# Mutating a nanobody against ComFB

The target was late competence development protein ComFB from Methylococcaceae, possibly a single domain of it.

Target sequence: MSNINNYYERLVVDQLWSMAQKSKEPLPQDFIDDVACLALNRLPACYVRSMVDKSSYITDQAYQEMENAVAEAINQAIEQVRLNPRGQRD

Starting nanobody, numbered sequentially along the chain: QVQLVESGGGLVQAGGSLRLSCAASGNISAVGKVGWYRQTPGSQRELVATIYINPNGYAGNTNYVDSVKGRFTISGDNAKNTVYLQMSSLKPEDTAVYYCNLDDLLAVYSDDYYYWGQGTQVTVSS

The two are predicted to dock like this:
Amino acid sequence: MSNINNYYERLVVDQLWSMAQKSKEPLPQDFIDDVACLALNRLPACYVRSMVDKSSYITDQAYQEMENAVAEAINQAIEQVRLNPRGQRD
Amino acid sequence: QVQLVESGGGLVQAGGSLRLSCAASGNISAVGKVGWYRQTPGSQRELVATIYINPNGYAGNTNYVDSVKGRFTISGDNAKNTVYLQMSSLKPEDTAVYYCNLDDLLAVYSDDYYYWGQGTQVTVSS
Repeated sequence: MSNINNYYERLVVDQLWSMAQKSKEPLPQDFIDDVACLALNRLPACYVRSMVDKSSYITDQAYQEMENAVAEAINQAIEQVRLNPRGQRD
Repeated sequence: QVQLVESGGGLVQAGGSLRLSCAASGNISAVGKVGWYRQTPGSQRELVATIYINPNGYAGNTNYVDSVKGRFTISGDNAKNTVYLQMSSLKPEDTAVYYCNLDDLLAVYSDDYYYWGQGTQVTVSS
């Protein structure tokens, strides 16, 4: 229960959840966890005290740019997991 | 099963424009990589451009081979399961059969993840 949050972590988790709901086959939890870690390590830190306050101050365009950055990081993470399944990861 | 259907090819004068479409149907995961490739007789298929598809209505980041940068634009419409290649400032060297490819990135357990369309001919006259 921390008052410090990583804004990108919430966006990554939300996109991965959406992907899992729309996947034609069940995604293994290890795959999801590996992708999440690799994606977050590609994203800059964005620590905030309140997710609600951060969301209130961002323009729609800035939010879309963050969503795009998350999607790109996830895509690259997926490609990396496919090339090195169950290899070394952070 | 997934099917890809290309359309929009044809004959156009140098300097002209065409828009190619790649419509996908079938059971596709929410995340994939779509590529446009082109091929002339006697050569291997050459990558032209790629775009990612994701579930949030955003088509993802794009990449282009140097020879088409600034002239071609790849884009997607997730609602229509369709990817486009807008070709501008066409040159005779762009004459080729253009193929669409889908790599289904979430097909973790399936061998059914890599698909090609039938191709559409683009002919650029001088």

All structures and effects on binding described here were computed, and none was measured.

## 1. Leu106Tyr

Leu106, in the nanobody's CDR3, lay against the target's Met19, Leu27 and Phe31. With tyrosine there, predicted binding was weaker, so the starting sequence remained the working design. The mutant could not be placed reliably on the target. A rigid ring with a polar tip may have fitted this hydrophobic patch poorly.

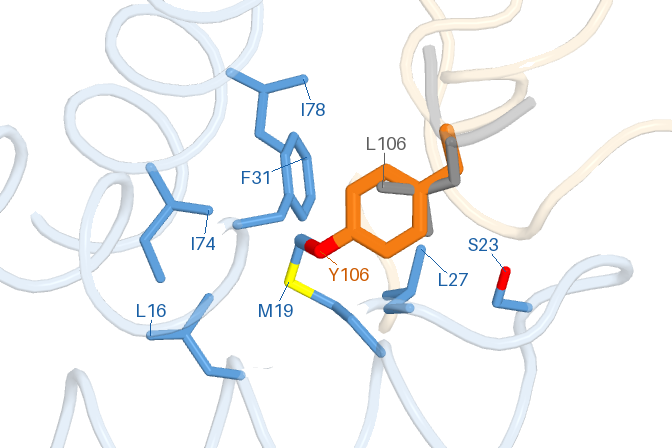
Leu106Tyr near the target's Met19, Leu27 and Phe31, with the old side chain gray, the new one orange and target residues blue. Each close-up shows one of several predicted models, with close polar atoms joined by dashes; the description keeps to bonds found in a majority of the models.

## 2. Pro55Tyr

In CDR2, Pro55 touched the target's Ser18, Met19 and Lys22, and its backbone hydrogen-bonded to Lys22. The tyrosine mutant ranked about level and was set aside. Its ring met the target's Gln15, Glu67 and Ala71 instead, with a hydrogen bond to Gln64, apparently trading one set of contacts for another of similar worth.

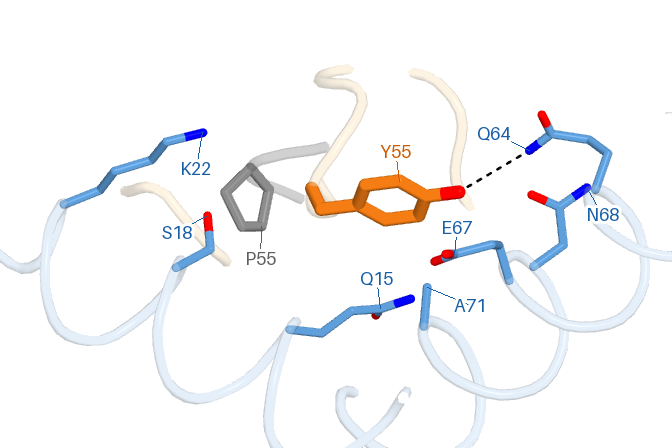
Pro55Tyr with the target's Gln15, Ser18, Lys22, Gln64, Glu67 and Ala71.

## 3. Asp103Ala

Asp103 of CDR3 formed a salt bridge with the target's Arg82. Alanine left predicted binding essentially unchanged and was not kept. The bridge disappeared, but the backbone of nanobody residues 105 and 107 now hydrogen-bonded to Arg82, which may have compensated.

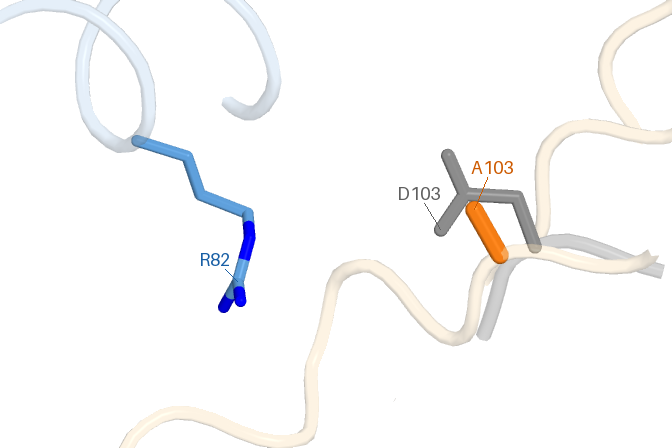
Ala in place of Asp103, beside the target's Arg82.

## 4. Ala107Gln

Ala107, also in CDR3, had no persistent contact with the target. The glutamine mutant was neither a better nor a poorer predicted binder, and alanine stayed. Gln107 only grazed the target's Lys24, probably too lightly to matter.

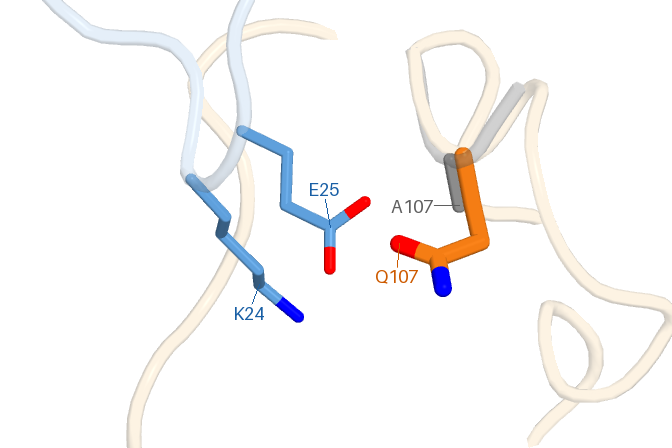
Ala107Gln near the target's Lys24 and Glu25.

## 5. Val31Arg

Val31, in CDR1, rested against the target's Met19. Arginine made predicted binding much stronger, and this mutant became the working design.

Arg31 still touched Met19, reached the target's Ile74, and hydrogen-bonded to Gln15, Asn75 and the backbone of Ala71. Arginine combines a long hydrocarbon stem with a tip rich in hydrogen-bond donors, which probably suited a site where nonpolar and polar groups lie together. CDR2 also rearranged: Pro55 lost its contacts, Tyr58 settled against the target's Gln15 and Ala71, and the Ala59 backbone bonded to the target's Asn68.

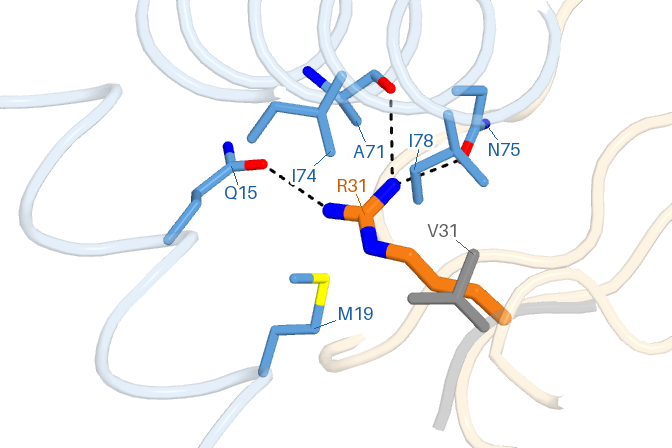
Val31Arg among the target's Gln15, Met19, Ala71, Ile74 and Asn75.

## 6. Ala107Ile

The nanobody's Ala107 still made no lasting target contact. Isoleucine hardly altered the ranking and was not adopted. It merely brushed the target's Arg82, so little of its added hydrophobic surface seems to have been used, although nearby Leu105 gained contact with the target's Ile78.

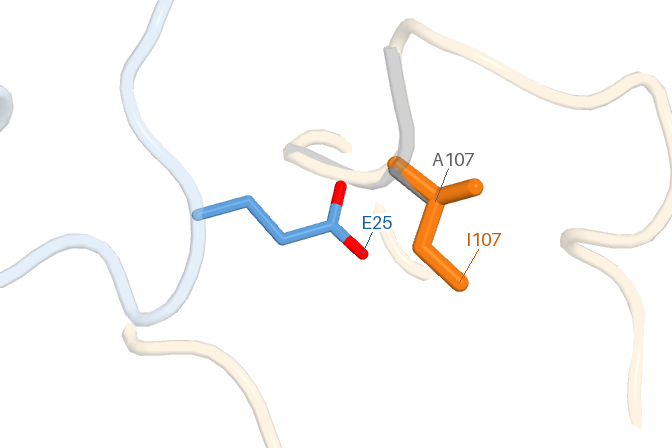
Ala107Ile with the target's Glu25.

## 7. Asn56Gly and Asp111Ser

Asn56 in CDR2 hydrogen-bonded to the target's Lys22, whereas Asp111 in CDR3 had no regular partner on the target. The double mutant was a poorer predicted binder and was dropped. Neither new residue engaged the target, and the nanobody's Tyr58 lost its hold on the target's Gln15, Glu67 and Ala71. Glycine may have loosened CDR2 as well as removing a hydrogen bond, but the mutations were not tested separately.

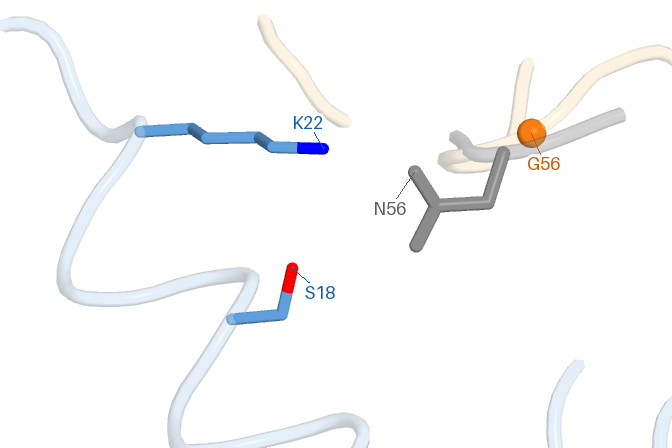
Asn56Gly with the target's Ser18 and Lys22.

## 8. Asp103Glu and Leu105Asp

In CDR3, Asp103 paired with the target's Arg82 while lying near the like-charged Glu79, and Leu105 leaned on the target's Asn75. Together the mutations were predicted to impair binding severely, and both were rejected. No dependable binding geometry emerged. Extra negative charge near Glu79 and the loss of leucine's nonpolar surface were plausible causes, though neither mutation could be blamed alone.

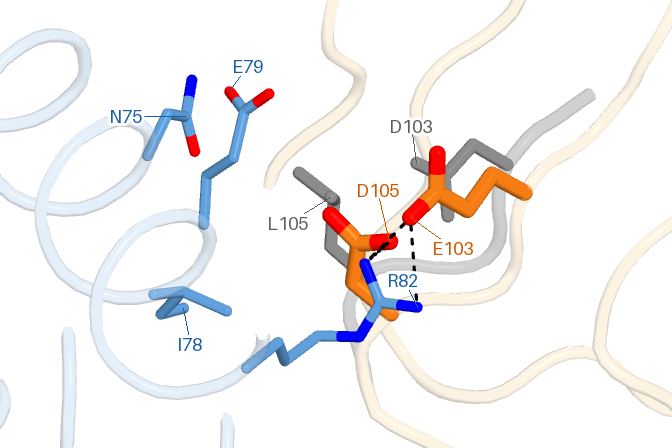
Asp103Glu and Leu105Asp with the target's Asn75, Ile78, Glu79 and Arg82.

## 9. Leu106Met and Tyr109Asp

Within CDR3, Leu106 now touched the target's Met19, and Tyr109 lay against its Glu25 and Pro28. This mutant ranked higher, and both mutations joined Arg31 in the working design.

Met106 extended across the target's Met19, Lys22 and Ser23, while Asp109 made no sustained contact. The nanobody's Leu105 gained the target's Ile78, although Arg31 let go of the target's Gln15 and Met19. Flexible, unbranched methionine may have followed this surface better than leucine or tyrosine, but the gain could be credited only to the pair.

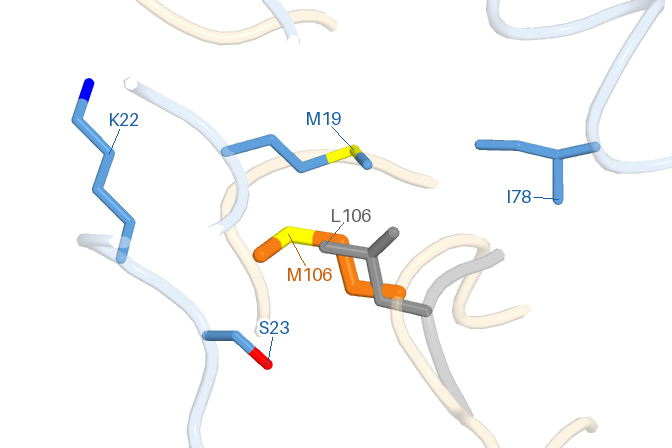
Leu106Met beside the target's Met19, Lys22, Ser23 and Ile78.

## 10. Tyr52Arg and Val108Ala

Tyr52 of CDR2 lay over the target's Asn75 and Glu79 and hydrogen-bonded to Gln76 and Glu79. Val108 of CDR3 touched the target's Pro28. Predicted binding was far weaker for the double mutant, which was discarded. Its position on the target was uncertain. Arginine might have paired with Glu79, but losing the aromatic ring, shrinking Val108, or both, seemingly outweighed any attraction.

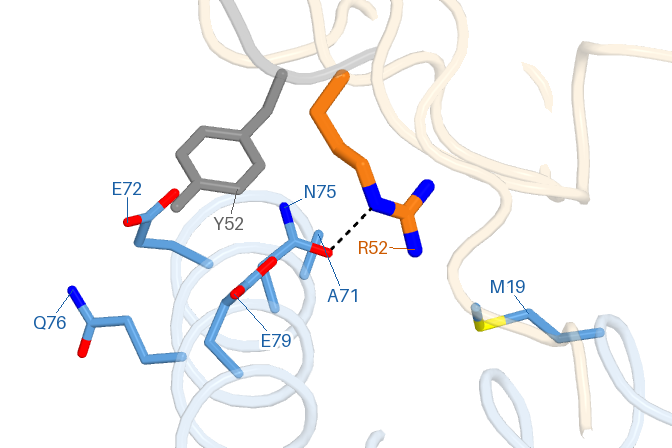
Tyr52Arg with the target's Glu72, Asn75, Gln76 and Glu79.

## 11. Ala107Ile with Met106 and Asp109 present

In the current working design, Ala107 made glancing contact with the target's Arg82. This time isoleucine ranked far lower, and alanine was retained. The Ile107 backbone hydrogen-bonded to Arg82, but the nanobody's Met106 lost the target's Lys22 and Tyr52 lost its bond to the target's Gln76. These modest shifts did not readily explain so large a fall. The contrast with mutant 6 suggested that tolerance for a branched side chain depended on the surrounding loop.

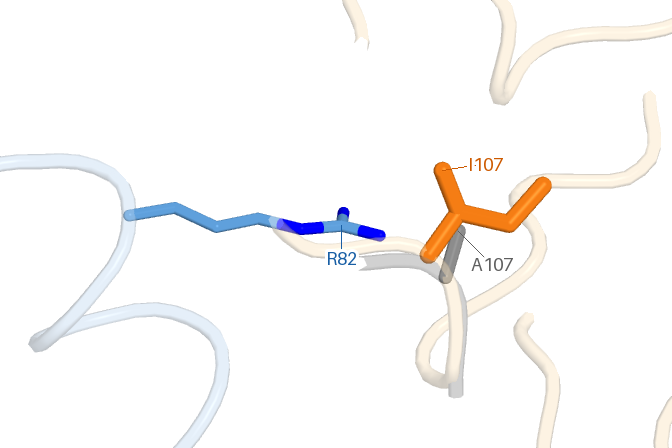
Ala107Ile next to the target's Arg82.

## 12. Asn27Phe

Asn27, in CDR1, touched the target's Lys24 and hydrogen-bonded to it through the backbone. Phenylalanine gave a much poorer predicted binder and was not carried forward. The ring still touched Lys24, but the hydrogen bond was gone, as was contact between the nanobody's Met106 and the target's Lys22. The bulkier residue may have shifted the CDR1 backbone at this polar edge.

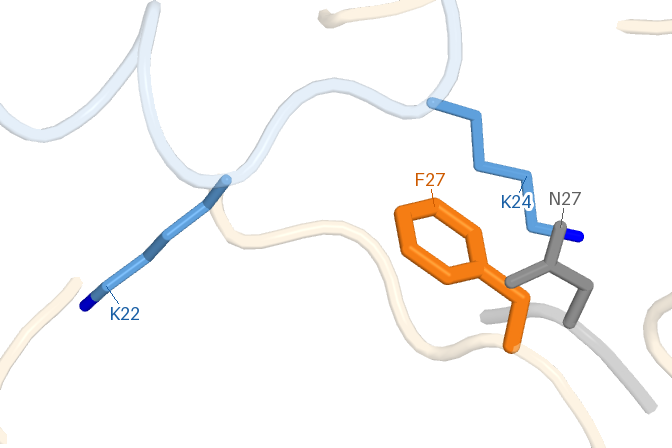
Asn27Phe with the target's Lys22 and Lys24.

## 13. Leu105Trp

Leu105 of CDR3 nestled against the target's Asn75 and Ile78. Tryptophan was predicted to impair binding greatly, so leucine stayed. The modelled complex had no trustworthy arrangement. Taken with mutant 8, this suggested a preference for a medium-sized nonpolar residue, with too little room for an indole ring.

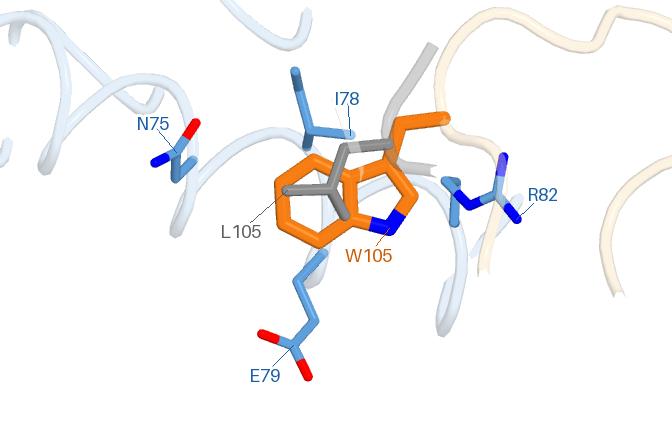
Leu105Trp against the target's Asn75, Ile78, Glu79 and Arg82.

## 14. Tyr52His

The nanobody's Tyr52 contacted the target's Asn75, Gln76 and Glu79. The histidine mutant ranked lower and was passed over. His52 touched the target's Glu72 and Asn75 and hydrogen-bonded to Glu72 and Glu79, but no longer to Gln76. Further along CDR2, Asn56 lost the target's Lys22, and Tyr58 lost the target's Gln15 and Glu67. The smaller ring probably preserved part of tyrosine's role while pulling the loop out of position.

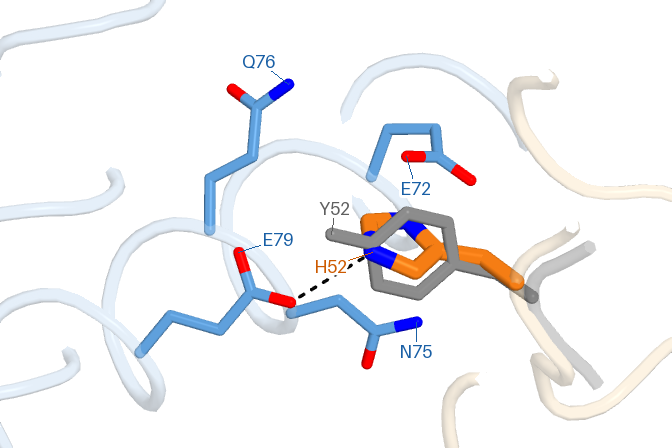
Tyr52His among the target's Glu72, Asn75, Gln76 and Glu79.

## 15. Tyr52Asp

The same CDR2 tyrosine, hydrogen-bonded to the target's Gln76 and Glu79, was next changed to aspartate. Predicted binding was much weaker, and Tyr52 remained. No convincing docked structure was obtained. Aspartate lacked the ring and reach of tyrosine, and its charge was probably repelled by the target's Glu72 and Glu79.

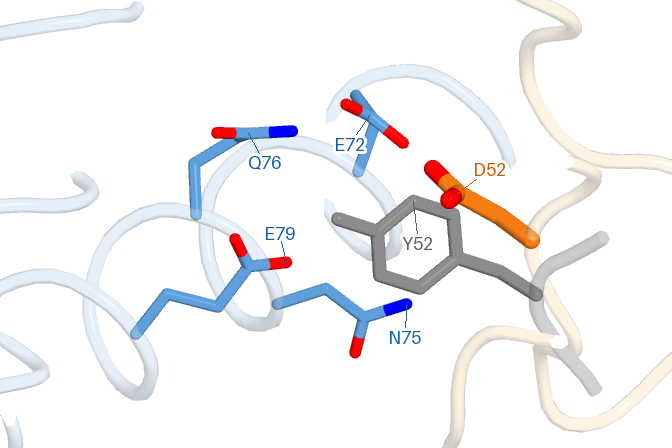
Tyr52Asp facing the target's Glu72, Asn75, Gln76 and Glu79.

## 16. Arg31Val and Met106Leu

These mutations restored two starting residues. The nanobody's Arg31 had engaged the target's Ala71, Ile74 and Asn75, while Met106 spanned its Met19, Lys22 and Ser23. The mutant ranked far lower, and the working design was unchanged.

Val31 reached only Met19, and Leu106 kept Met19 and Ser23 but missed Lys22. In CDR2, Tyr52 and Asn54 lost hydrogen bonds to the target's Gln76 and Asn75, respectively. Given mutant 5, losing arginine probably explained much of the decline, though methionine's share was unresolved.

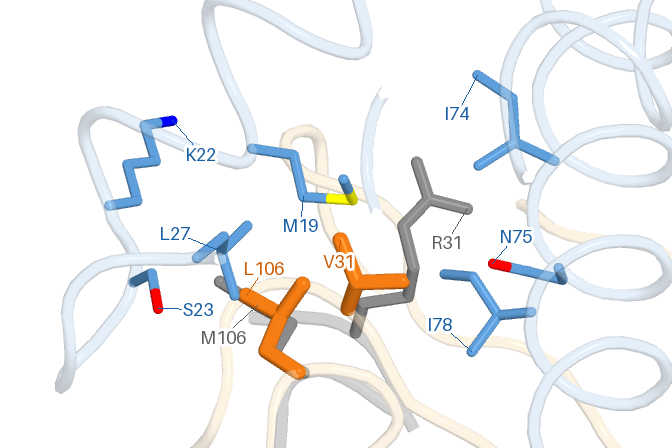
Arg31Val and Met106Leu with the target's Met19, Lys22, Ser23, Ile74 and Asn75.

## 17. Gly32His

Gly32, in CDR1, had no consistent contact with the target. Histidine was predicted to improve binding and entered the working design. His32 made no steady contact either, but the nanobody's Ala30 and Arg31 regained the target's Lys22 and Met19, respectively, while Met106 lost Lys22. Replacing flexible glycine may have steadied CDR1, an indirect effect that the contacts alone could not establish.

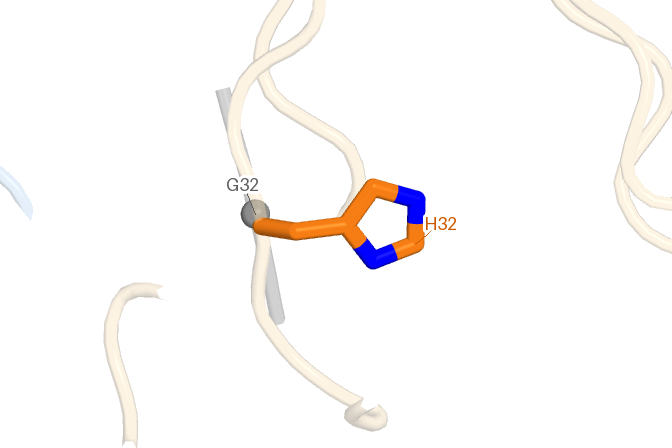
Gly32His, with no target residue close enough to be drawn.

## What the predictions favored

The best design carried Val31Arg, Gly32His, Leu106Met and Tyr109Asp. It was a far better predicted binder than the starting nanobody, with a confidently modelled interface.

Final sequence: QVQLVESGGGLVQAGGSLRLSCAASGNISARHKVGWYRQTPGSQRELVATIYINPNGYAGNTNYVDSVKGRFTISGDNAKNTVYLQMSSLKPEDTAVYYCNLDDLMAVDSDDYYYWGQGTQVTVSS

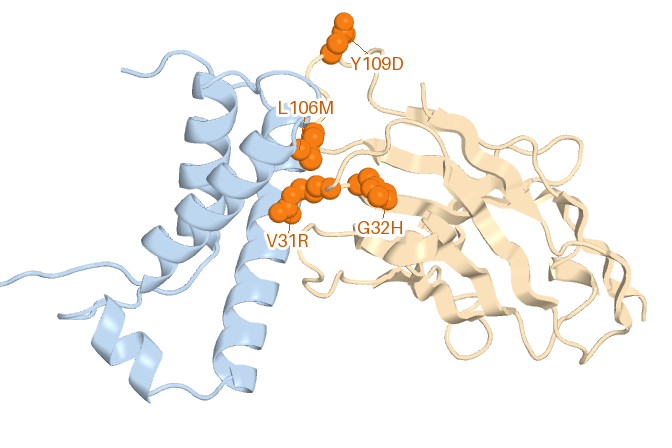
The final complex, with the target pale blue, the nanobody pale orange and side chains that differ from the start as orange spheres.

The predictions favored arginine at nanobody position 31, long enough to touch the target's Met19 and Ile74 while bonding to Asn75 and the Ala71 backbone. Beside it, histidine was preferred to glycine at 32. Tyrosine at 52 suited the target's Asn75, Gln76 and Glu79, and asparagine at 27 suited its Lys24. In CDR3, the preference was for moderate-sized nonpolar side chains: Leu105 against the target's Asn75 and Ile78, and methionine at 106, introduced together with Asp109, against its Met19 and Ser23. Supporting contacts ran from the nanobody's Asn56 and Tyr58 to the target's Lys22 and Ala71, and from its Lys33, Asp103 and Asp104 through salt bridges to the target's Glu79, Arg82 and Lys24, although Asp103 was dispensable in the starting design.

The predictions argued against large aromatic residues at nanobody positions 27, 105 and 106, replacement of Tyr52, added negative charge near the target's Glu79, and isoleucine at 107 once Met106 and Asp109 were in place.